# A nanobody against a Rhodobacterales DUF6314 domain-containing protein

Target sequence: MRRNALAGQGGPGLADFAGRWALSRVIDDALAGQRLMAEGFAQLAPDAQGLVYDETVELQLADGQRLNGTRRYLWRADPAGGIAVHFADGRLFHRIAPGGVTSEDRHDCAPDLYVGAYDFTAWPMFRVVWQVRGPRKDYRMETLYRPA

Starting nanobody, numbered sequentially rather than by an antibody scheme: EVQLQASGGGLVQAGGSLRLSCAASGRIFSRYPMAWFRQAPGKEREFVTAIRWDGKPLSYTDSVKGRFTISRDNAKNTVYLEMNSLKPEDTAVYYCATSLDGDLGGDPNDPGIFYWGQGTQVTVSS

A model of the two together, with the target as the first chain:
Amino acid sequence: MRRNALAGQGGPGLADFAGRWALSRVIDDALAGQRLMAEGFAQLAPDAQGLVYDETVELQLADGQRLNGTRRYLWRADPAGGIAVHFADGRLFHRIAPGGVTSEDRHDCAPDLYVGAYDFTAWPMFRVVWQVRGPRKDYRMETLYRPA
Amino acid sequence: EVQLQASGGGLVQAGGSLRLSCAASGRIFSRYPMAWFRQAPGKEREFVTAIRWDGKPLSYTDSVKGRFTISRDNAKNTVYLEMNSLKPEDTAVYYCATSLDGDLGGDPNDPGIFYWGQGTQVTVSS
């Protein structure tokens, strides 16, 4: 097993994410007692300062109806290494650690806590898991990305 | 029945009023905030206002404060947007949206995820 070599040398850098990604997503919402699924695409396109992440998904409801969803993030090289992911208005959301095949970070939005984990061990496929807890939140969101 | 389908749009003269409505299932509606977004021709979709699950408004974008009122009827699983004193710059497609994390549009640190259905056209003539 060569986990340490991949962690030190094999993790993706910012430029490796550029392009179009197919995604599939499962959201398990314990408080609402429901499982939601989505499929769609994310585009990571270069701008002057890094990449713009644009996601378009179709969410499937339990009764078979579908809803559209979109979101945008700004992905920037972090001066300390790795990637800083920002909301579209420029505020910091979380970081992806440099050089590793896994990464975990927290986003405190009191009273809620967001814990996000990236798994690059099957690169170029990668998985992102958000676990979110708060007085009115208890859900897990898992997204699998594949090159499109 | 289409989830998060906005309705009630139309053509109205400046100074006029419209009421938009949007329905969702009770499981979604009773647990999550509801919001209105709009998209004018050639522009990005923008937040208008949102309302908590318990009926308290979260915020209004500055350009609509005092003119637009959001409300919800949990017995009918419906959210409304009362639009008064309409201006030509309010011309847009209006979308009804929800977020799975229970907070929309009011907290700069909340990584909201928005889902919406088809919108309804509002056109305000001068």
């Amino acid at each position: 097993m060569r986990r340490n070599a991949l962690a030190g040398q094999g993790g993706p850098g910012l430029a490796d994410f550029a392009g179009r990604w197919a995604l599939s997503r499962v959201i398990d919402d314990a408080l609402a007692g429901q499982r939601l699924m989505a499929e769609g695409f994310a585009q990571l396109a270069p701008d002057a300062q890094g990449l713009v992440y644009d996601e378009t998904v179709e969410l499937q409801l339990a009764d078979g109806q579908r809803l559209n969803g979109t979101r945008r993030y700004l992905w920037r090289a972090d001066p300390a290494g790795g990637i800083a992911v920002h909301f579209a208005d420029g505020r910091l959301f979380h970081r992806i650690a440099p050089g590793g095949v896994t990464s975990e970070d927290r986003h405190d939005c009191a009273p809620d806590l967001y814990v996000g984990a990236y798994d690059f061990t099957a690169w170029p496929m990668f998985r992102v898991v958000w676990q979110v807890r708060g007085p009115r939140k208890d859900y897990r969101m898992e997204t699998l990305y594949r090159p499109a | 029945e289409v989830q998060l389908q906005a309705s009630g749009g139309g053509l109205v003269q400046a100074g006029g009023s419209l009421r938009l409505s949007c329905a969702a299932s009770g499981r979604i509606f009773s647990r999550y905030p509801m919001a209105w977004f709009r998209q004018a021709p050639g522009k990005e979709r923008e937040f208008v206002t949102a309302i908590r699950w318990d009926g308290k408004p979260l915020s209004y974008t500055d350009s609509v404060k005092g003119r637009f009122t959001i409300s919800r009827d949990n017995a009918k699983n419906t959210v409304y947007l009362e639009m008064n004193s309409l201006k030509p710059e309010d011309t847009a497609v209006y979308y009804c949206a929800t977020s799975l994390d229970g907070d929309l549009g009011g907290d700069p640190n909340d990584p909201g995820i928005f889902y919406w259905g088809q919108g309804t056209q509002v056109t305000v003539s001068s």

Every structure and outcome here is a model's prediction, untested by experiment.

## The base of CDR3

Problem: The binder's Tyr115 rests against the target's Leu59, Leu67 and Gly69. Is Tyr115→Ile predicted to bind better or worse than the template, our best design so far?

Solution: Worse; predicted binding drops. The mutant cannot be placed with confidence, so its contacts are unknown. Perhaps this nonpolar patch needs a broad ring to cover it.

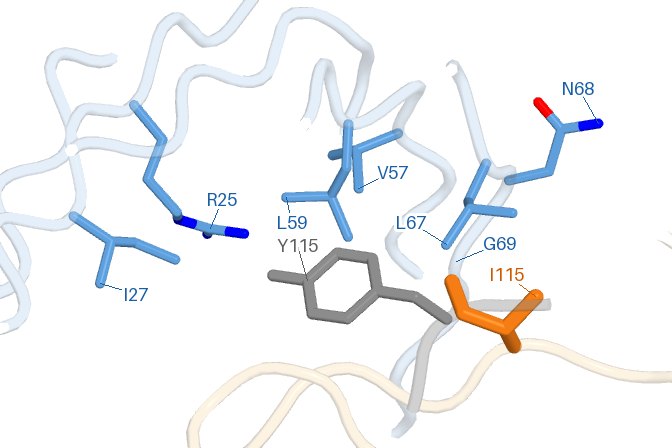
Tyr115→Ile near the target's Leu59, Leu67 and Gly69, with the old side chain gray, the new one orange and target residues blue. The close-ups each come from a single predicted structure, whose polar contacts are dashed; a bond that most other predictions lack is treated as absent in the text.

## CDR1 and its CDR3 neighbors

Problem: The binder's Tyr32 hydrogen-bonds to the target's Asp29. Does Tyr32→Trp impair predicted binding?

Solution: Yes, it does, and no reliable binding arrangement emerges. Tryptophan is bulkier and lacks the hydroxyl, so it may be unable to reproduce that bond.

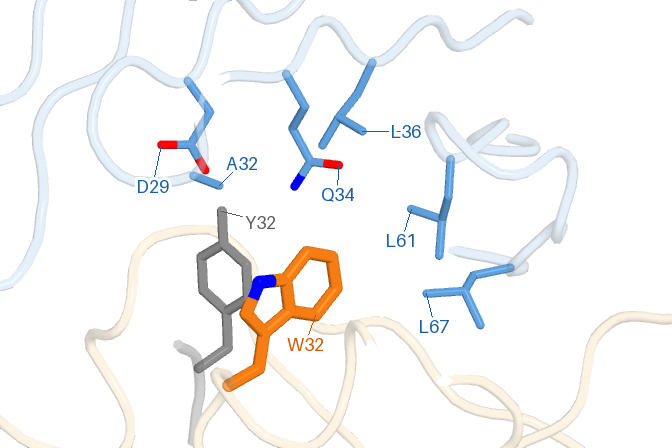
Tyr32→Trp near the target's Asp29, Ala32 and Gln34.

Problem: The binder's Arg31 lies against the target's Leu31 and Ala32. Does Arg31→Tyr leave the target more firmly bound in the model?

Solution: Yes, more firmly, and this mutant becomes the template. Tyrosine keeps both partners, and the binder's Ile28 now reaches Ala32. A ring probably suits these nonpolar residues better than a flexible, charged chain.

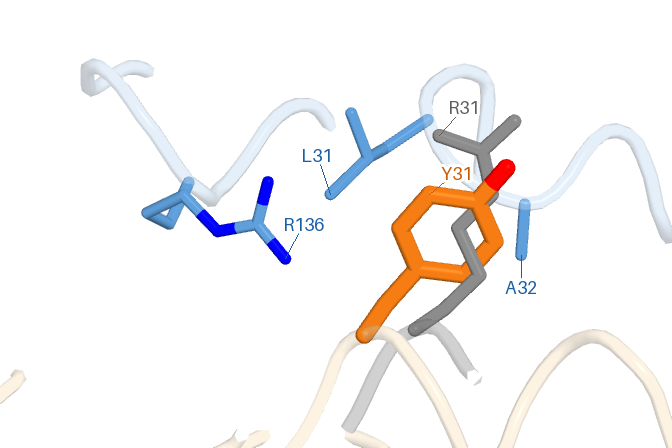
Arg31→Tyr beside the target's Leu31, Ala32 and Arg136.

Problem: The binder's Pro33 has no lasting target contact, while Ile113 in CDR3 touches the target's Thr70 and Arg71. Would Pro33→Gly + Ile113→Gln give a better predicted binder?

Solution: Yes, a better one, and both edits join the template. Gly33 makes no steady contact and Gln113 only grazes Arg71, but the binder shifts. Its Tyr32 gains the target's Ala32 and Gln34, and its Leu100 gains the target's Ile27, while some contacts near its N-terminus go. The repositioning may explain the gain, though neither edit can be credited alone.

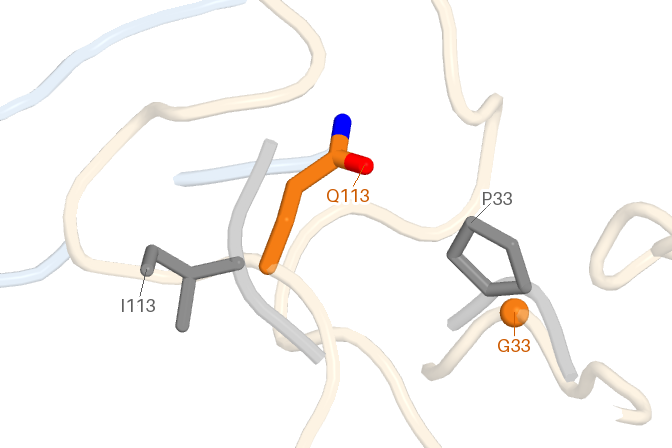
Pro33→Gly + Ile113→Gln, with the old binder overlaid on the new pose and no target residue near enough to draw.

## The body of CDR3

Problem: The binder's Asn109 leans on the target's Phe87. Is Asn109→Asp expected to bind better or worse than the template?

Solution: Better; predicted binding improves, and the edit is kept. Asp109 lies against the target's Arg71 and forms a backbone hydrogen bond with Tyr73, although the binder's Asp110 loses a salt bridge to the target's Lys137. A negative charge plausibly suits this arginine-bearing strand.

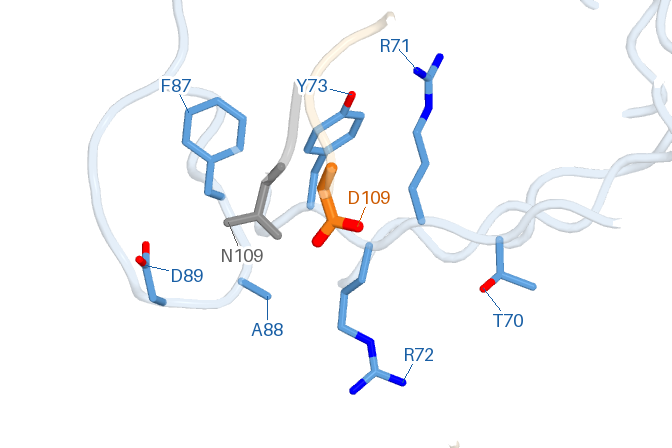
Asn109→Asp near the target's Arg71, Tyr73 and Phe87.

Problem: The binder's Pro111 nestles among the target's Phe93, Tyr114, Trp130, Val132, Tyr139 and Met141, with a backbone hydrogen bond to Arg71. Does Pro111→Thr harm modelled binding?

Solution: Yes, it does. Thr111 holds no steady contact, and the binder's Asp110 loses its hydrogen bond to Tyr114. Proline's compact, nonpolar ring probably both fills this largely aromatic pocket and shapes the loop.

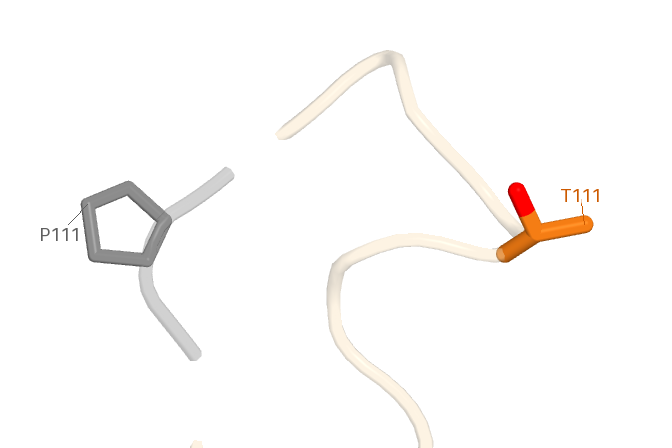
Pro111→Thr, with the old binder overlaid on the new pose and no target residue within drawing range.

Problem: With the binder's Pro111 in that same pocket, does Pro111→Gly give a firmer predicted hold than the template?

Solution: No, a looser one. Glycine does not engage the pocket, and the binder's Asp109 lets go of the target's Arg71 and Tyr73. Removing the ring likely costs both packing and rigidity.

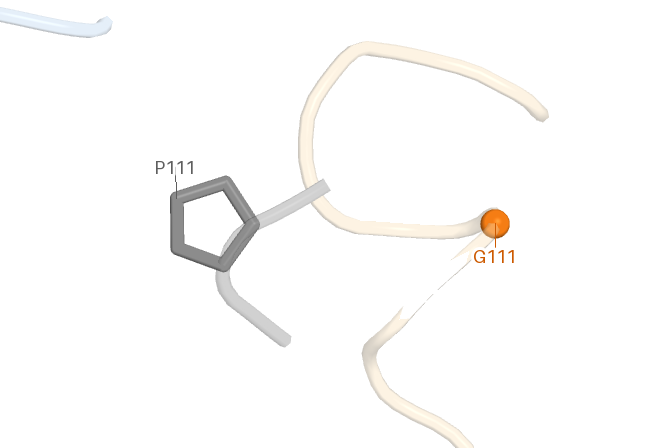
Pro111→Gly, with the old binder superposed on the new pose and no target residue close enough to show.

Problem: The binder's Trp53, in CDR2, lies against the target's Arg136, and its Pro111 occupies the pocket. Would Trp53→Ala + Pro111→Asn make a better binder in the model?

Solution: No, a far worse one. Ala53 loses Arg136, and Asn111 merely brushes the target's Tyr73, Phe87 and Tyr114. Two packing sites are disrupted together, so this mutant alone cannot apportion the loss.

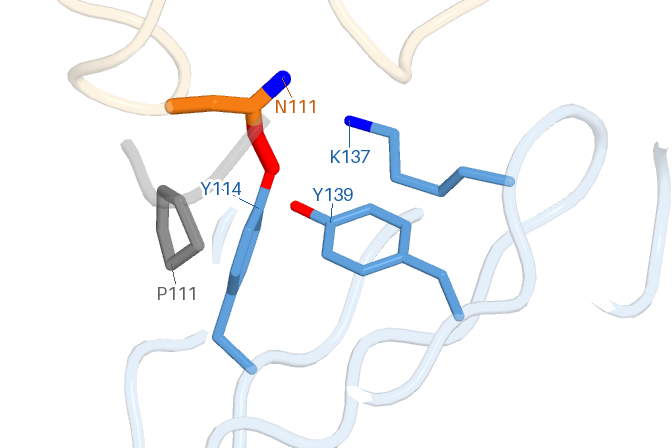
Pro111→Asn near the target's Tyr114, Lys137 and Tyr139, with the old binder overlaid on the new pose.

Problem: The binder's Leu100 touches the target's Ile27 and Tyr139. Does Leu100→Tyr raise or lower predicted binding?

Solution: Binding is predicted to drop sharply. Tyrosine keeps both partners and adds the target's Leu36, so local contacts do not explain the result. Elsewhere, the binder's Arg27 and Ser30 lose contacts with the target's Ala32 and Arg136, suggesting that the larger ring may unsettle CDR1.

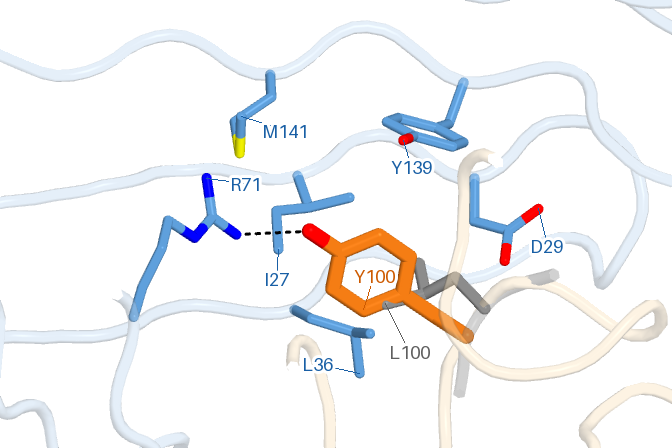
Leu100→Tyr among the target's Ile27, Leu36 and Tyr139.

Problem: The binder's Asp110 hydrogen-bonds to the target's Tyr114 and, through the backbone, Arg71; its Gly112 makes a backbone hydrogen bond with Tyr139. Does Asp110→Leu + Gly112→Leu impair computed binding?

Solution: Yes, it is impaired. Leu110 settles against the target's Phe87 and Cys109, Leu112 finds no steady partner, and those hydrogen bonds vanish. Either lost polarity or added bulk could be responsible.

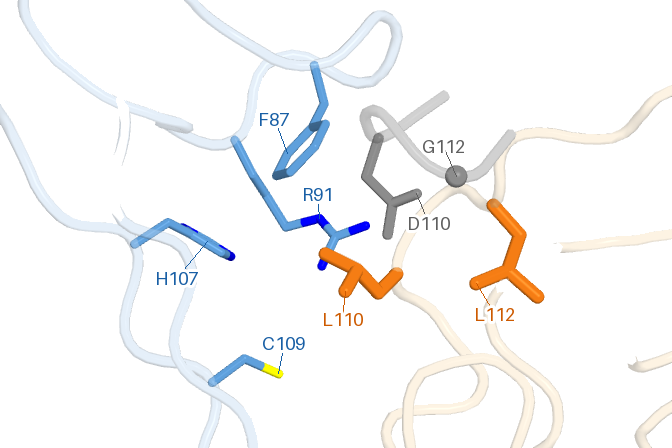
Asp110→Leu + Gly112→Leu near the target's Phe87, Arg91 and Cys109, with the old binder overlaid on the new pose.

## CDR1 and the front of CDR3

Problem: The binder's Tyr31 covers the target's Leu31 and Ala32, and its Leu100 meets the target's Ile27 and Tyr139. Is Tyr31→Phe + Leu100→Glu predicted to hold the target more firmly?

Solution: No, much less firmly. Phe31 keeps both contacts, whereas Glu100 retains only Tyr139. A charge beside nonpolar Ile27 is a plausible cause, but neither edit is tested alone.

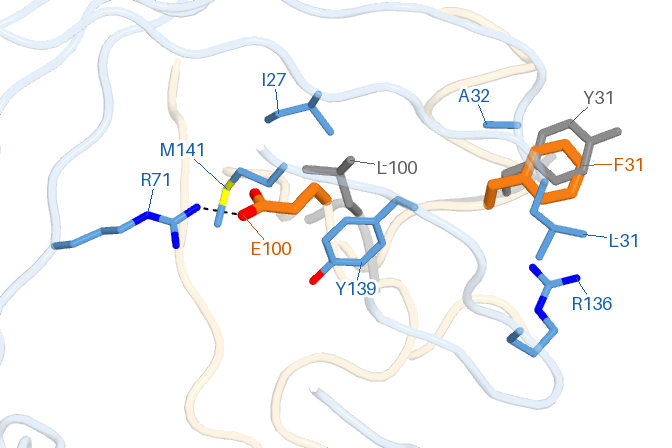
Tyr31→Phe + Leu100→Glu near the target's Ile27, Leu31, Ala32 and Tyr139.

Problem: The binder's Arg27 hydrogen-bonds to the backbone of the target's Ala32 and Gly33 and lies against Ala32 and Gln34. Would Arg27→Ile yield a better predicted binder?

Solution: No, a much worse one. Isoleucine touches the target's Leu61 instead, and the binder's Tyr32 loses its packing against the target's Asp29. Arginine's reach and hydrogen-bond donors, which isoleucine's side chain lacks, probably anchor CDR1.

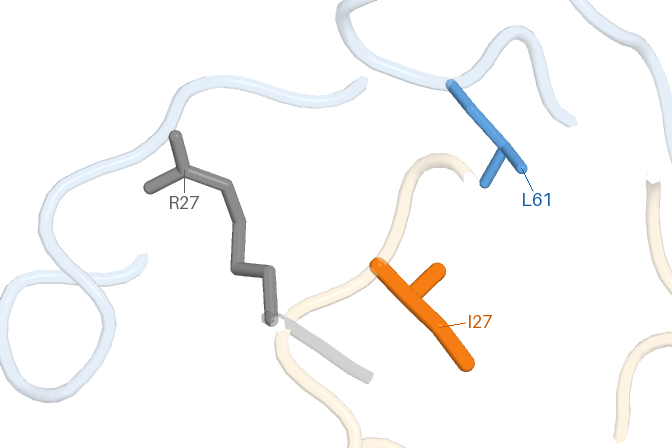
Arg27→Ile beside the target's Leu61, with the old binder overlaid on the new pose.

Problem: The binder's Asp103 touches the target's Arg136 and sits near the target's similarly charged Asp112. Should Asp103→Glu bind better or worse in the model?

Solution: Worse; predicted binding falls. Glutamate keeps Arg136 and escapes the like charge, so its own contacts offer no explanation. The binder's Asp109 and Asp110 both lose contacts with the target's Arg71, hinting that the longer side chain disturbs the loop.

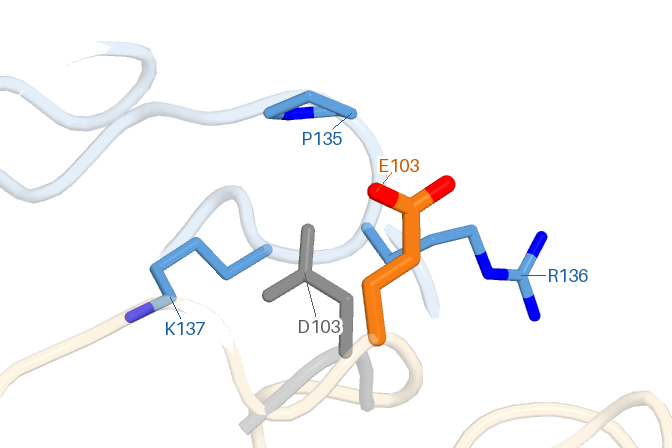
Asp103→Glu beside the target's Pro135, Arg136 and Lys137.

## CDR3 at the aromatic pocket

Problem: The template's Pro111 fills the pocket and bonds to the target's Arg71. Does Pro111→Asn on its own impair predicted binding?

Solution: Yes, it does. Asparagine only skims Arg71, and the binder's Asp109 and Asp110 lose their backbone hydrogen bonds, as might be expected if the loop depends on proline. The drop is smaller than with Trp53→Ala added, suggesting that the binder's Trp53 also contributes.

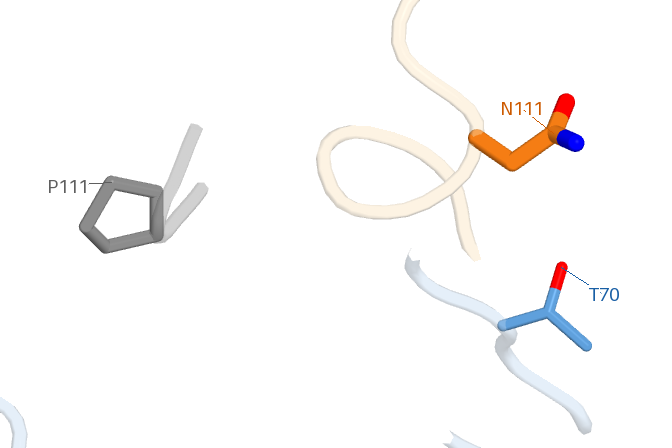
Pro111→Asn near the target's Thr70, with the old binder overlaid on the new pose.

Problem: Starting again from the binder's Pro111 in its pocket, does Pro111→Leu bind the target more firmly in the model?

Solution: No, less firmly. Leucine, though nonpolar, makes no lasting contact. With threonine, glycine and asparagine also losing, proline's shape and backbone constraint seem to matter beyond hydrophobicity.

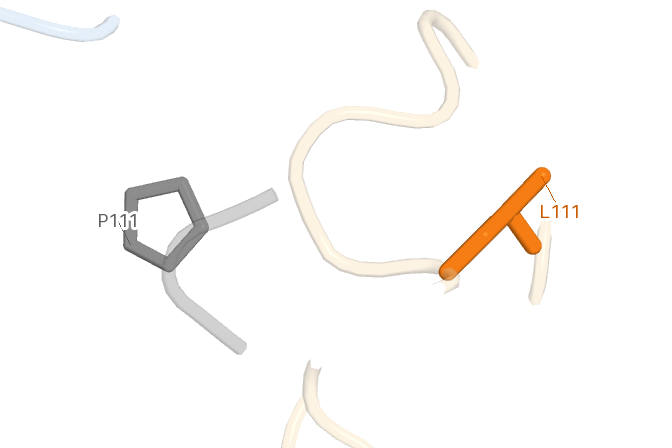
Pro111→Leu, with the old binder overlaid on the new pose and no target residue near enough to draw.

## The whole interface

The best design carries Arg31→Tyr + Pro33→Gly + Asn109→Asp + Ile113→Gln. It is predicted to bind far better than the starting nanobody, with a confidently modelled interface.

Final sequence: EVQLQASGGGLVQAGGSLRLSCAASGRIFSYYGMAWFRQAPGKEREFVTAIRWDGKPLSYTDSVKGRFTISRDNAKNTVYLEMNSLKPEDTAVYYCATSLDGDLGGDPDDPGQFYWGQGTQVTVSS

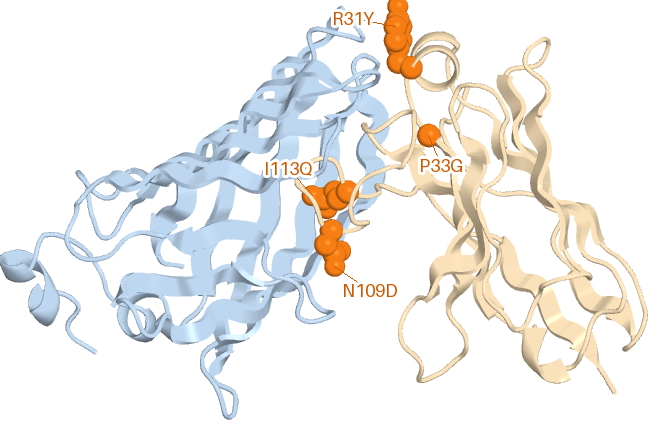
The final complex, with the target pale blue, the binder pale orange and side chains that differ from the start as orange spheres.

In the binder's CDR3, the predictions favor proline at 111 for the aromatic pocket and aspartate at 109 beside the target's Arg71. They favor keeping the hydrogen-bonding Asp110 and Gly112 as a pair, leucine at 100, the short aspartate at 103 and tyrosine at 115 over the target's leucine patch.

In CDR1, they favor arginine at 27 to bond with the target's backbone, tyrosine at 31 for nonpolar packing and tyrosine at 32 to bond with the target's Asp29 and Gln34. The binder's Gly33 and Gln113 are supported only together, and its Trp53 against the target's Arg136 appears worth keeping.

The predictions argue against replacing the binder's Pro111, trading its hydrogen-bonding residues for nonpolar ones, adding bulk at 32 or 100 and, less certainly, placing a charge at 100.